Researcher: The target is FliW, a flagellar assembly factor from Bacillales, possibly just one domain of it. Where does our nanobody sit?

Modeller: On a set of strands and their neighbouring loops and short helices, where hydrophobic side chains lie among polar, often acidic ones. Every structure and binding outcome here comes from computation, not from measurement.

Researcher: These are the sequences, each numbered sequentially rather than by an antibody scheme.

Target: MNLQTKFHGEVEINEERVIHFNTGIPGFIDEKKFCILPIEETPLFVLQSVKSAETAFILTEPFSFFTDYEFDLPEEVTETLSISSDKDVAVFAILTVQEPFEKTTANLQAPVVINQKEKQGKQVILNGTSYTTKHPLITKEGK

Starting nanobody: QVQLQESGGGLVQAGGSLRLSCAASGNPLRIGTMGWYRQAPGKEREFVAAIDPFGYTKYADSVKGRFTISRDNAKNTVYLQMNSLKPEDTAVYYCASNFGRYWGQGTQVTVSS

Structure prediction before any mutation:
């Protein structure tokens, strides 16, 4: 299928690469279908709406930047996403990209969790943690 | 944390093939994009290939068409099939996860002419 994207222009993707967000994403509840596109020469990805070219989120793999980041998947999320093994799960954090890039923050409070086998995804709000929506991606302490 | 263990290196004649494996252990939720890098004696470590959790692949120009990266998420294992090997491919091959956040100890590949 041909897809109009915010950052990659028109791209051709296999429909098997479409990820279903059956409850949408907070603030975008009518956006039910996304794909993930890598950003060349960076450790970043785009979560791109299939329906709306202007609806896209910049993602990173949070464990690349936040080595102590951890959480348990709520049982409700495991059931909603049909997760049978943690080995089928991919975890991303949405970035708020800033200029200069060193000011960029990651939302560690609400990771995007994807069952890559069943092609189901959800932005999961973590309760009972000290994580926030604006963790600095690059810090002096984290070097 | 994540630990990476390579295997499958060895000595091979030019034109031959090898298949490298990298098994990841630790918390599966922390394992993301996986890849291979290599370092020849006296040279800097260089990118070879990467595969993300969704199967998107990227290759260095020097190995395109000869090397194939794949992954088996059920085993947390990534593979590098190396065909049409050249003496220039001789190096220690390192498995990496999360764009180089985690590294294996490396496996030697030696291609004799």
């Amino acid at each position: 299928m041909n897809l109009q994207t915010k950052f990659h222009g028109e791209v051709e993707i296999n429909e098997e690469r479409v990820i279903h967000f059956n409850t949408g994403i907070p603030g975008f509840i009518d956006e039910k279908k996304f794909c993930i596109l890598p950003i060349e020469e960076t450790p970043l990805f785009v979560l791109q709406s299939v329906k709306s070219a202007e609806t896209a989120f910049i993602l990173t793999e949070p464990f690349s930047f936040f080595t102590d980041y951890e959480f348990d998947l709520p049982e409700e999320v495991t059931e909603t996403l049909s997760i049978s093994s943690d080995k089928d799960v991919a975890v991303f954090a949405i970035l708020t990209v800033q200029e200069p890039f060193e000011k960029t923050t990651a939302n560690l409070q609400a990771p995007v969790v994807i069952n890559q086998k069943e092609k189901q995804g959800k932005q999961v709000i973590l309760n009972g943690t000290s994580y926030t929506t604006k963790h600095p991606l690059i810090t002096k302490e984290g070097k | 944390q994540v630990q990476l263990q390579e295997s499958g290196g060895g000595l091979v004649q030019a034109g031959g093939s090898l298949r490298l494996s990298c098994a990841a252990s630790g918390n599966p939720l922390r394992i993301g994009t996986m890849g291979w890098y290599r370092q020849a004696p006296g040279k800097e470590r260089e990118f070879v290939a990467a595969i993300d959790p969704f199967g998107y692949t990227k290759y260095a120009d020097s190995v395109k068409g000869r090397f194939t990266i794949s992954r088996d998420n059920a085993k947390n294992t990534v593979y590098l099939q190396m065909n049409s090997l050249k003496p220039e491919d001789t190096a220690v091959y390192y498995c990496a996860s999360n764009f180089g956040r985690y590294w294996g100890q490396g496996t030697q590949v030696t291609v004799s002419s």

How do they meet?

Modeller: The binder's CDR1 lies along target residues E61, F63 and D86 to V89. CDR2 covers target strand residues such as I36, F45, A90 and F92, and CDR3 reaches P43, S64 and T67. Each trial makes a mutation in the parent, the best design so far, and is compared with it.

Researcher: What does I31→V in the binder's CDR1 do?

Modeller: Predicted binding is essentially unchanged. Neither isoleucine nor valine makes a lasting contact with the target in this pose, so trimming a methyl group probably costs little. The parent keeps I31.

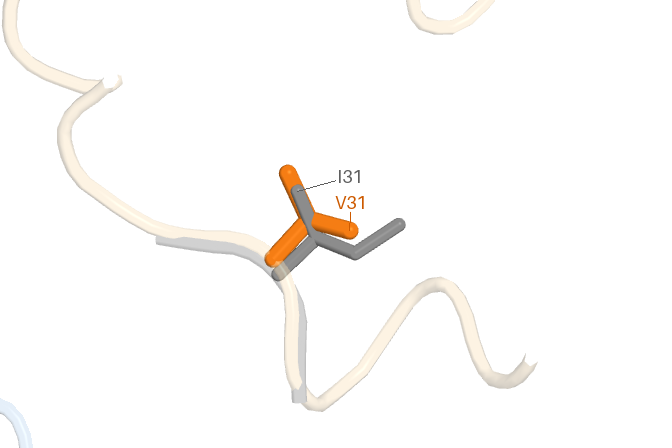
The I31→V mutation, with the old side chain gray and the new one orange; target residues, blue in these close-ups, are too distant to appear here. These views use one predicted model apiece and draw its polar contacts as dashes; the text goes by what most predictions agree on, which may be fewer bonds.

Researcher: And F54→L, in CDR2?

Modeller: That is computed to be favorable, and it becomes the parent. Phenylalanine rests against target I19, I36, F92, I114 and Q116. Leucine keeps I36 and F92, along with the backbone hydrogen bond to target R17. Since it touches less, I infer that a smaller, branched side chain fits this hydrophobic patch more comfortably.

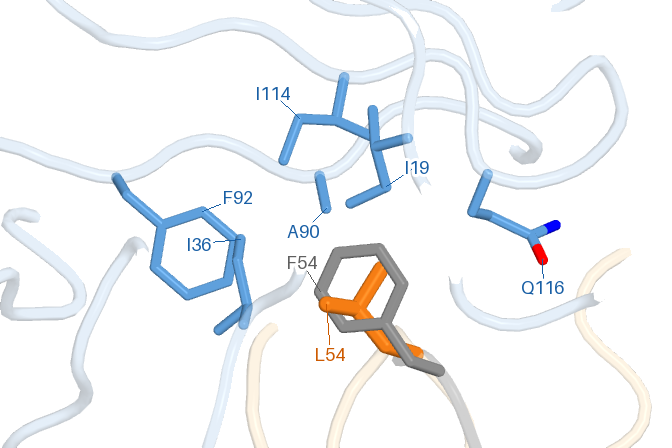
The F54→L mutation beside target I19, I36, F92, I114 and Q116.

Researcher: What about L29→S, in CDR1?

Modeller: Predicted binding is reduced, so L29 stays. Leucine lies against target L73, D86 and V89, whereas serine reaches only V89. Binder P53 also loses target A90, though binder N98 gains a hydrogen bond to S64. A small polar side chain probably leaves the hydrophobic surface around L73 poorly covered.

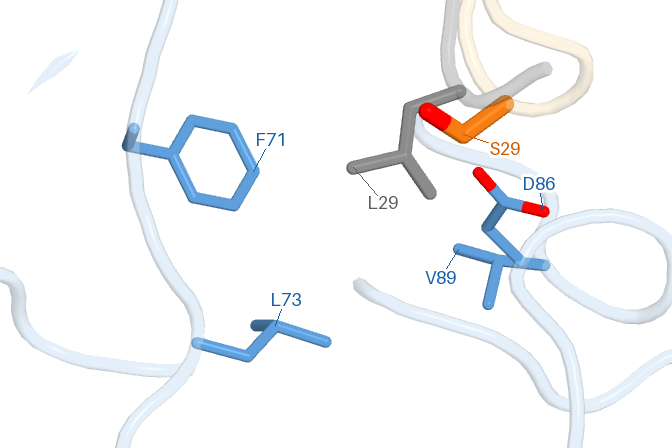
The L29→S mutation with target F71, L73, D86 and V89.

Researcher: How does G32→Y, in the same loop, fare?

Modeller: It is computed to be unfavorable and is dropped. Glycine only grazes target E61, while tyrosine settles against F63. The loop's contacts shift: binder R30 gains target V91 and I31 makes a backbone hydrogen bond with V89, but binder P28 loses D86 and K87, and L29 loses L73. Accommodating the ring may cost more than it returns.

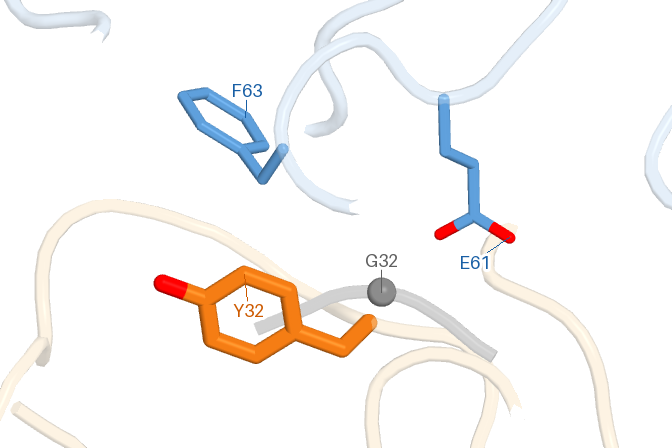
The G32→Y mutation near target E61 and F63.

Researcher: Over in CDR3, what happens with R101→G?

Modeller: Predicted binding stays about level, and the parent keeps R101. Arginine hydrogen-bonds to the backbone of target S64 and leans on T67; glycine does neither. Other contacts come and go, including a new hydrogen bond from binder N98 to target E61. Either these compensate or the arginine contributes little.

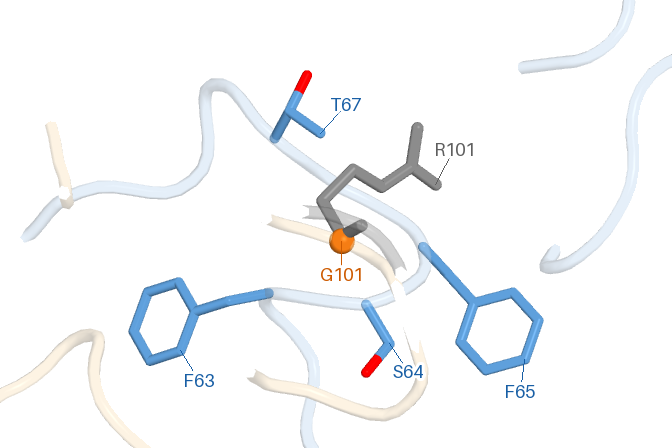
The R101→G mutation alongside target F63, S64, F65 and T67.

Researcher: And K58→N, in CDR2?

Modeller: The mutation is computed to be roughly neutral, so K58 remains. Lysine forms a salt bridge with target E41 in the starting design, but in this parent it only brushes E40 and E41. Asparagine just skims E40. So loose a charge pairing apparently adds little.

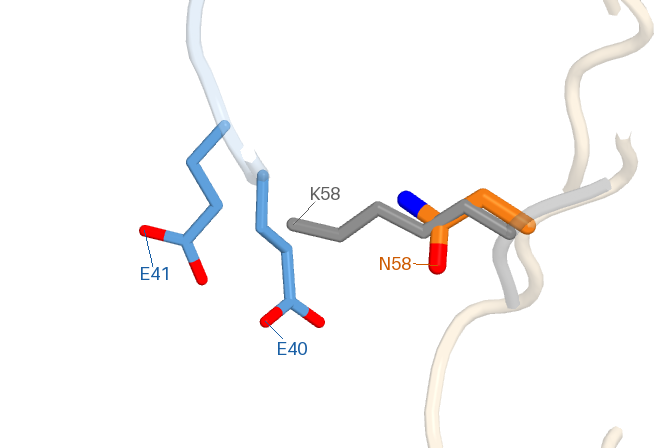
The K58→N mutation near target E40 and E41.

Researcher: What comes of Y56→L, also in CDR2?

Modeller: It is computed to be unfavorable, and Y56 is retained. Tyrosine lies against target R17 and P38 and hydrogen-bonds to the backbone of I36. Leucine only rests on I36, and added contacts from binder L54 and K58 do not make up the difference. A flat ring probably suits the arginine and proline surfaces better.

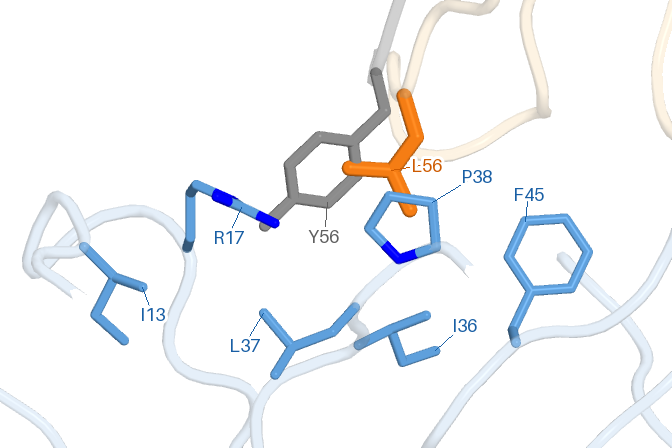
The Y56→L mutation with target R17, I36 and P38.

Researcher: Back in CDR1, what about G32→F?

Modeller: Predicted binding is reduced, and the glycine stays. Phenylalanine, like glycine, makes only a glancing contact with target E61, so the contacts do not explain the drop. With the tyrosine result, it suggests that an aromatic ring sits poorly here.

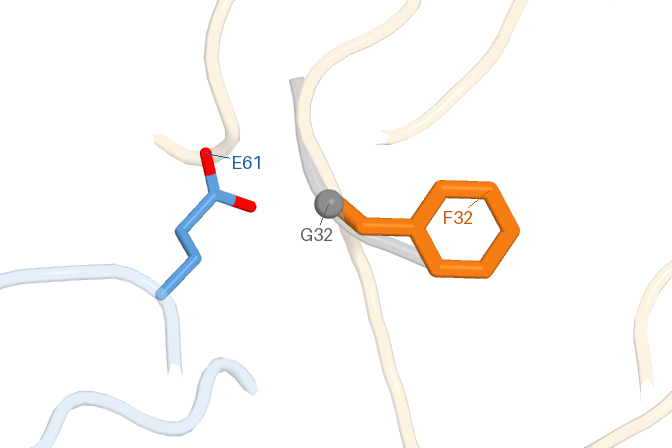
The G32→F mutation near target E61.

Researcher: What does P53→Y do in CDR2?

Modeller: Predicted binding is sharply reduced, so P53 stays. Proline sits against the small target residue A90. With tyrosine, no reliable arrangement of the complex emerges, so I cannot describe new contacts. The ring may be too large, or the loop may need proline's rigidity.

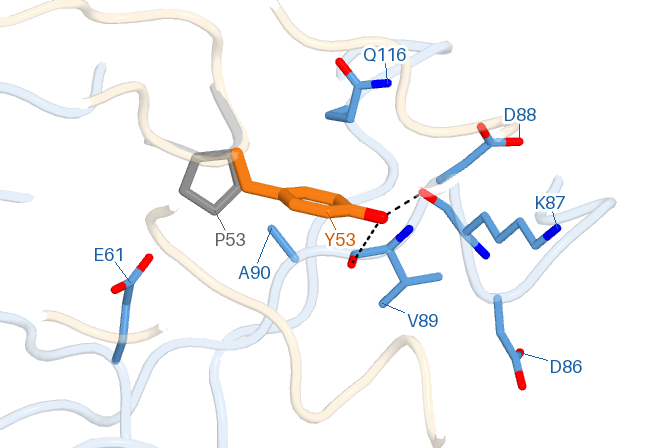
The P53→Y mutation with target E61, D86 to A90, and Q116.

Researcher: And next door, L54→W?

Modeller: This is computed to be strongly unfavorable and is not kept. Leucine nestles against target I36 and F92, whereas the tryptophan variant cannot be placed on the target with confidence. Leucine leads phenylalanine and tryptophan trails far behind, which suggests limited room.

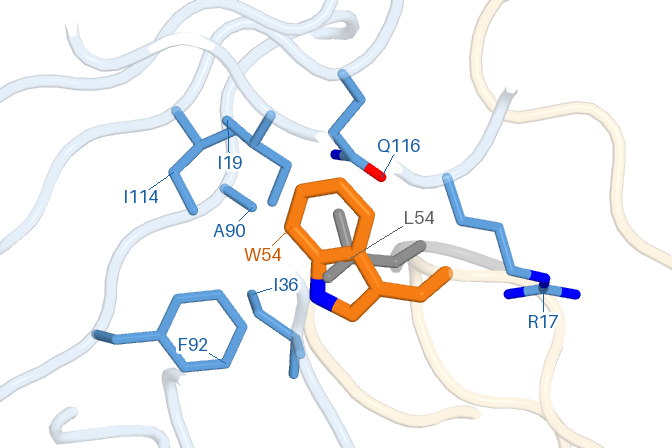
The L54→W mutation among target R17, I19, I36, F92 and I114.

Researcher: How about R101→E, in CDR3?

Modeller: Predicted binding is reduced, so the parent is unaltered. Glutamate still touches target T67 but loses the hydrogen bond to the S64 backbone. Glycine loses that bond too without a penalty, so the likelier trouble is the negative charge near a target surface with many acidic residues.

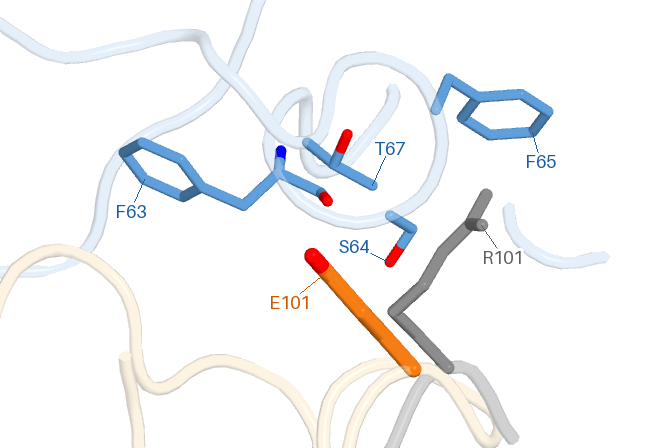
The R101→E mutation alongside target F63, S64, F65 and T67.

Researcher: What is the outcome of Y56→R, in CDR2?

Modeller: It is computed to be unfavorable, leaving Y56 in place. Arginine preserves the hydrogen bond to target I36 and still touches R17, but it loses P38 and brings its positive charge close to that of R17. Repulsion and the missing ring could both contribute.

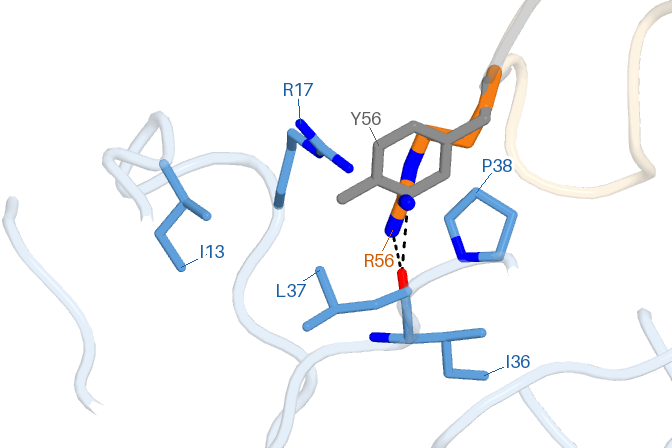
The Y56→R mutation with target R17, I36 and P38.

Researcher: And F99→Y, in CDR3?

Modeller: Predicted binding is improved, and this becomes the parent. Phenylalanine touches only target P43. Tyrosine keeps that, reaches E61 and S64, and hydrogen-bonds to E61. Binder N98 gains a hydrogen bond to target S64, while binder P53 trades A90 for E61 and a backbone hydrogen bond to Q116. The hydroxyl plausibly helps by giving the acidic E61 a partner.

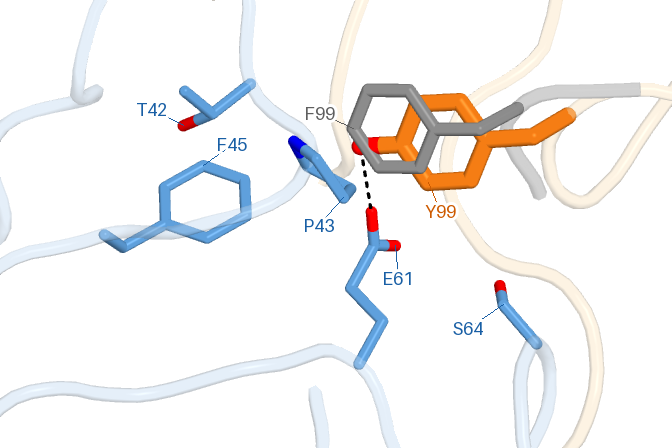
The F99→Y mutation with target P43, F45, E61 and S64.

Researcher: What happens with G32→R, in CDR1?

Modeller: The mutation is computed to be favorable and is carried forward. Where glycine hardly meets target E61, arginine lies against F63. Binder R30 gains a salt bridge with target D86 and a hydrogen bond to the F71 backbone, while binder P28 loses K87 and L29 loses L73 and D86.

Tyrosine also reaches F63, so that contact alone cannot explain the gain. A flexible, positive side chain may suit this acidic neighbourhood and let R30 settle, although the aromatic variants are judged against an earlier parent.

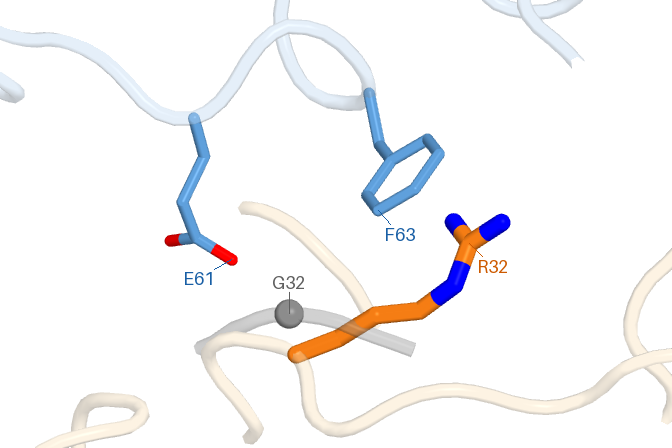
The G32→R mutation near target E61 and F63.

Researcher: And Y56→F, in CDR2?

Modeller: Predicted binding is about the same, so Y56 stays. Both rings rest on target R17 and P38, and in this parent tyrosine already lacks its hydrogen bond to I36. Together with the leucine and arginine results, that points to the ring mattering more than the hydroxyl.

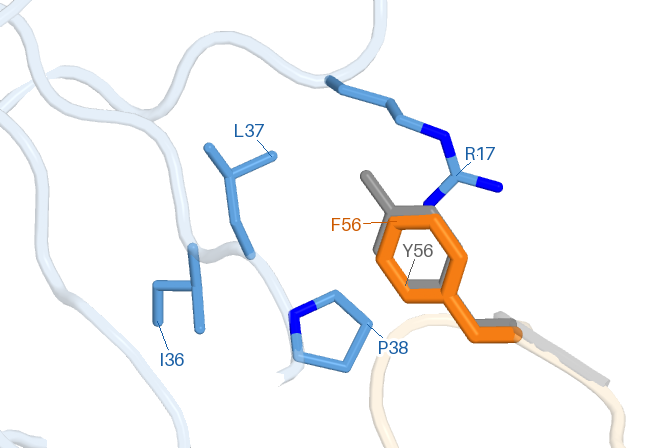
The Y56→F mutation with target R17, I36, L37 and P38.

Researcher: Which design is best overall?

Modeller: The one combining F54→L, F99→Y and G32→R. Its predicted binding is greatly improved over the start, and its interface is modelled with confidence.

Final nanobody: QVQLQESGGGLVQAGGSLRLSCAASGNPLRIRTMGWYRQAPGKEREFVAAIDPLGYTKYADSVKGRFTISRDNAKNTVYLQMNSLKPEDTAVYYCASNYGRYWGQGTQVTVSS

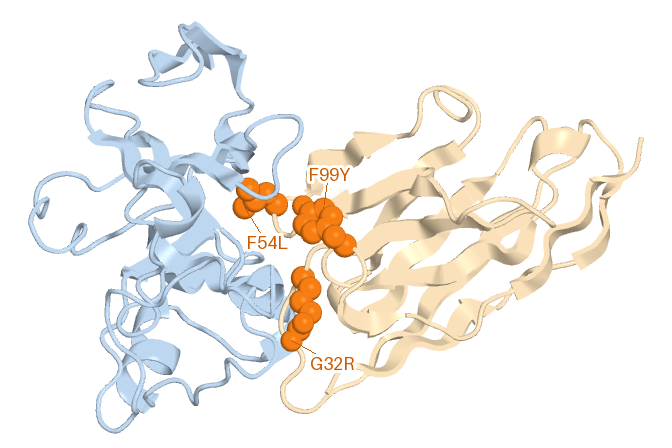
The whole final complex, with the target pale blue, the binder pale orange and the side chains that differ from the start as orange spheres.

Researcher: What does this target want from a binder?

Modeller: In CDR2, the predictions favor a medium-sized hydrophobic residue at 54 against target I36, F45 and F92, an aromatic ring at 56 on R17 and P38, and proline kept at 53.

In CDR1, they favor arginine at 32 against target F63, with binder R30 paired to D86 and T33 hydrogen-bonded to E61. Binder I31 ends up lying along target K87 to A90, so its earlier tolerance of valine may not hold. Conversely, leucine is preferred to serine at 29, but in a pose whose L29 contacts later fade.

In CDR3, they favor tyrosine at 99, although in the final model it touches only target P43, and binder N98 supplies hydrogen bonds to E61 and S64. The positive charges at binder 58 and 101 each look dispensable.

The predictions argue against tyrosine at binder position 53, tryptophan at 54, aromatic rings at 32, glutamate at 101, and leucine or a positive charge at 56, beside the target's R17.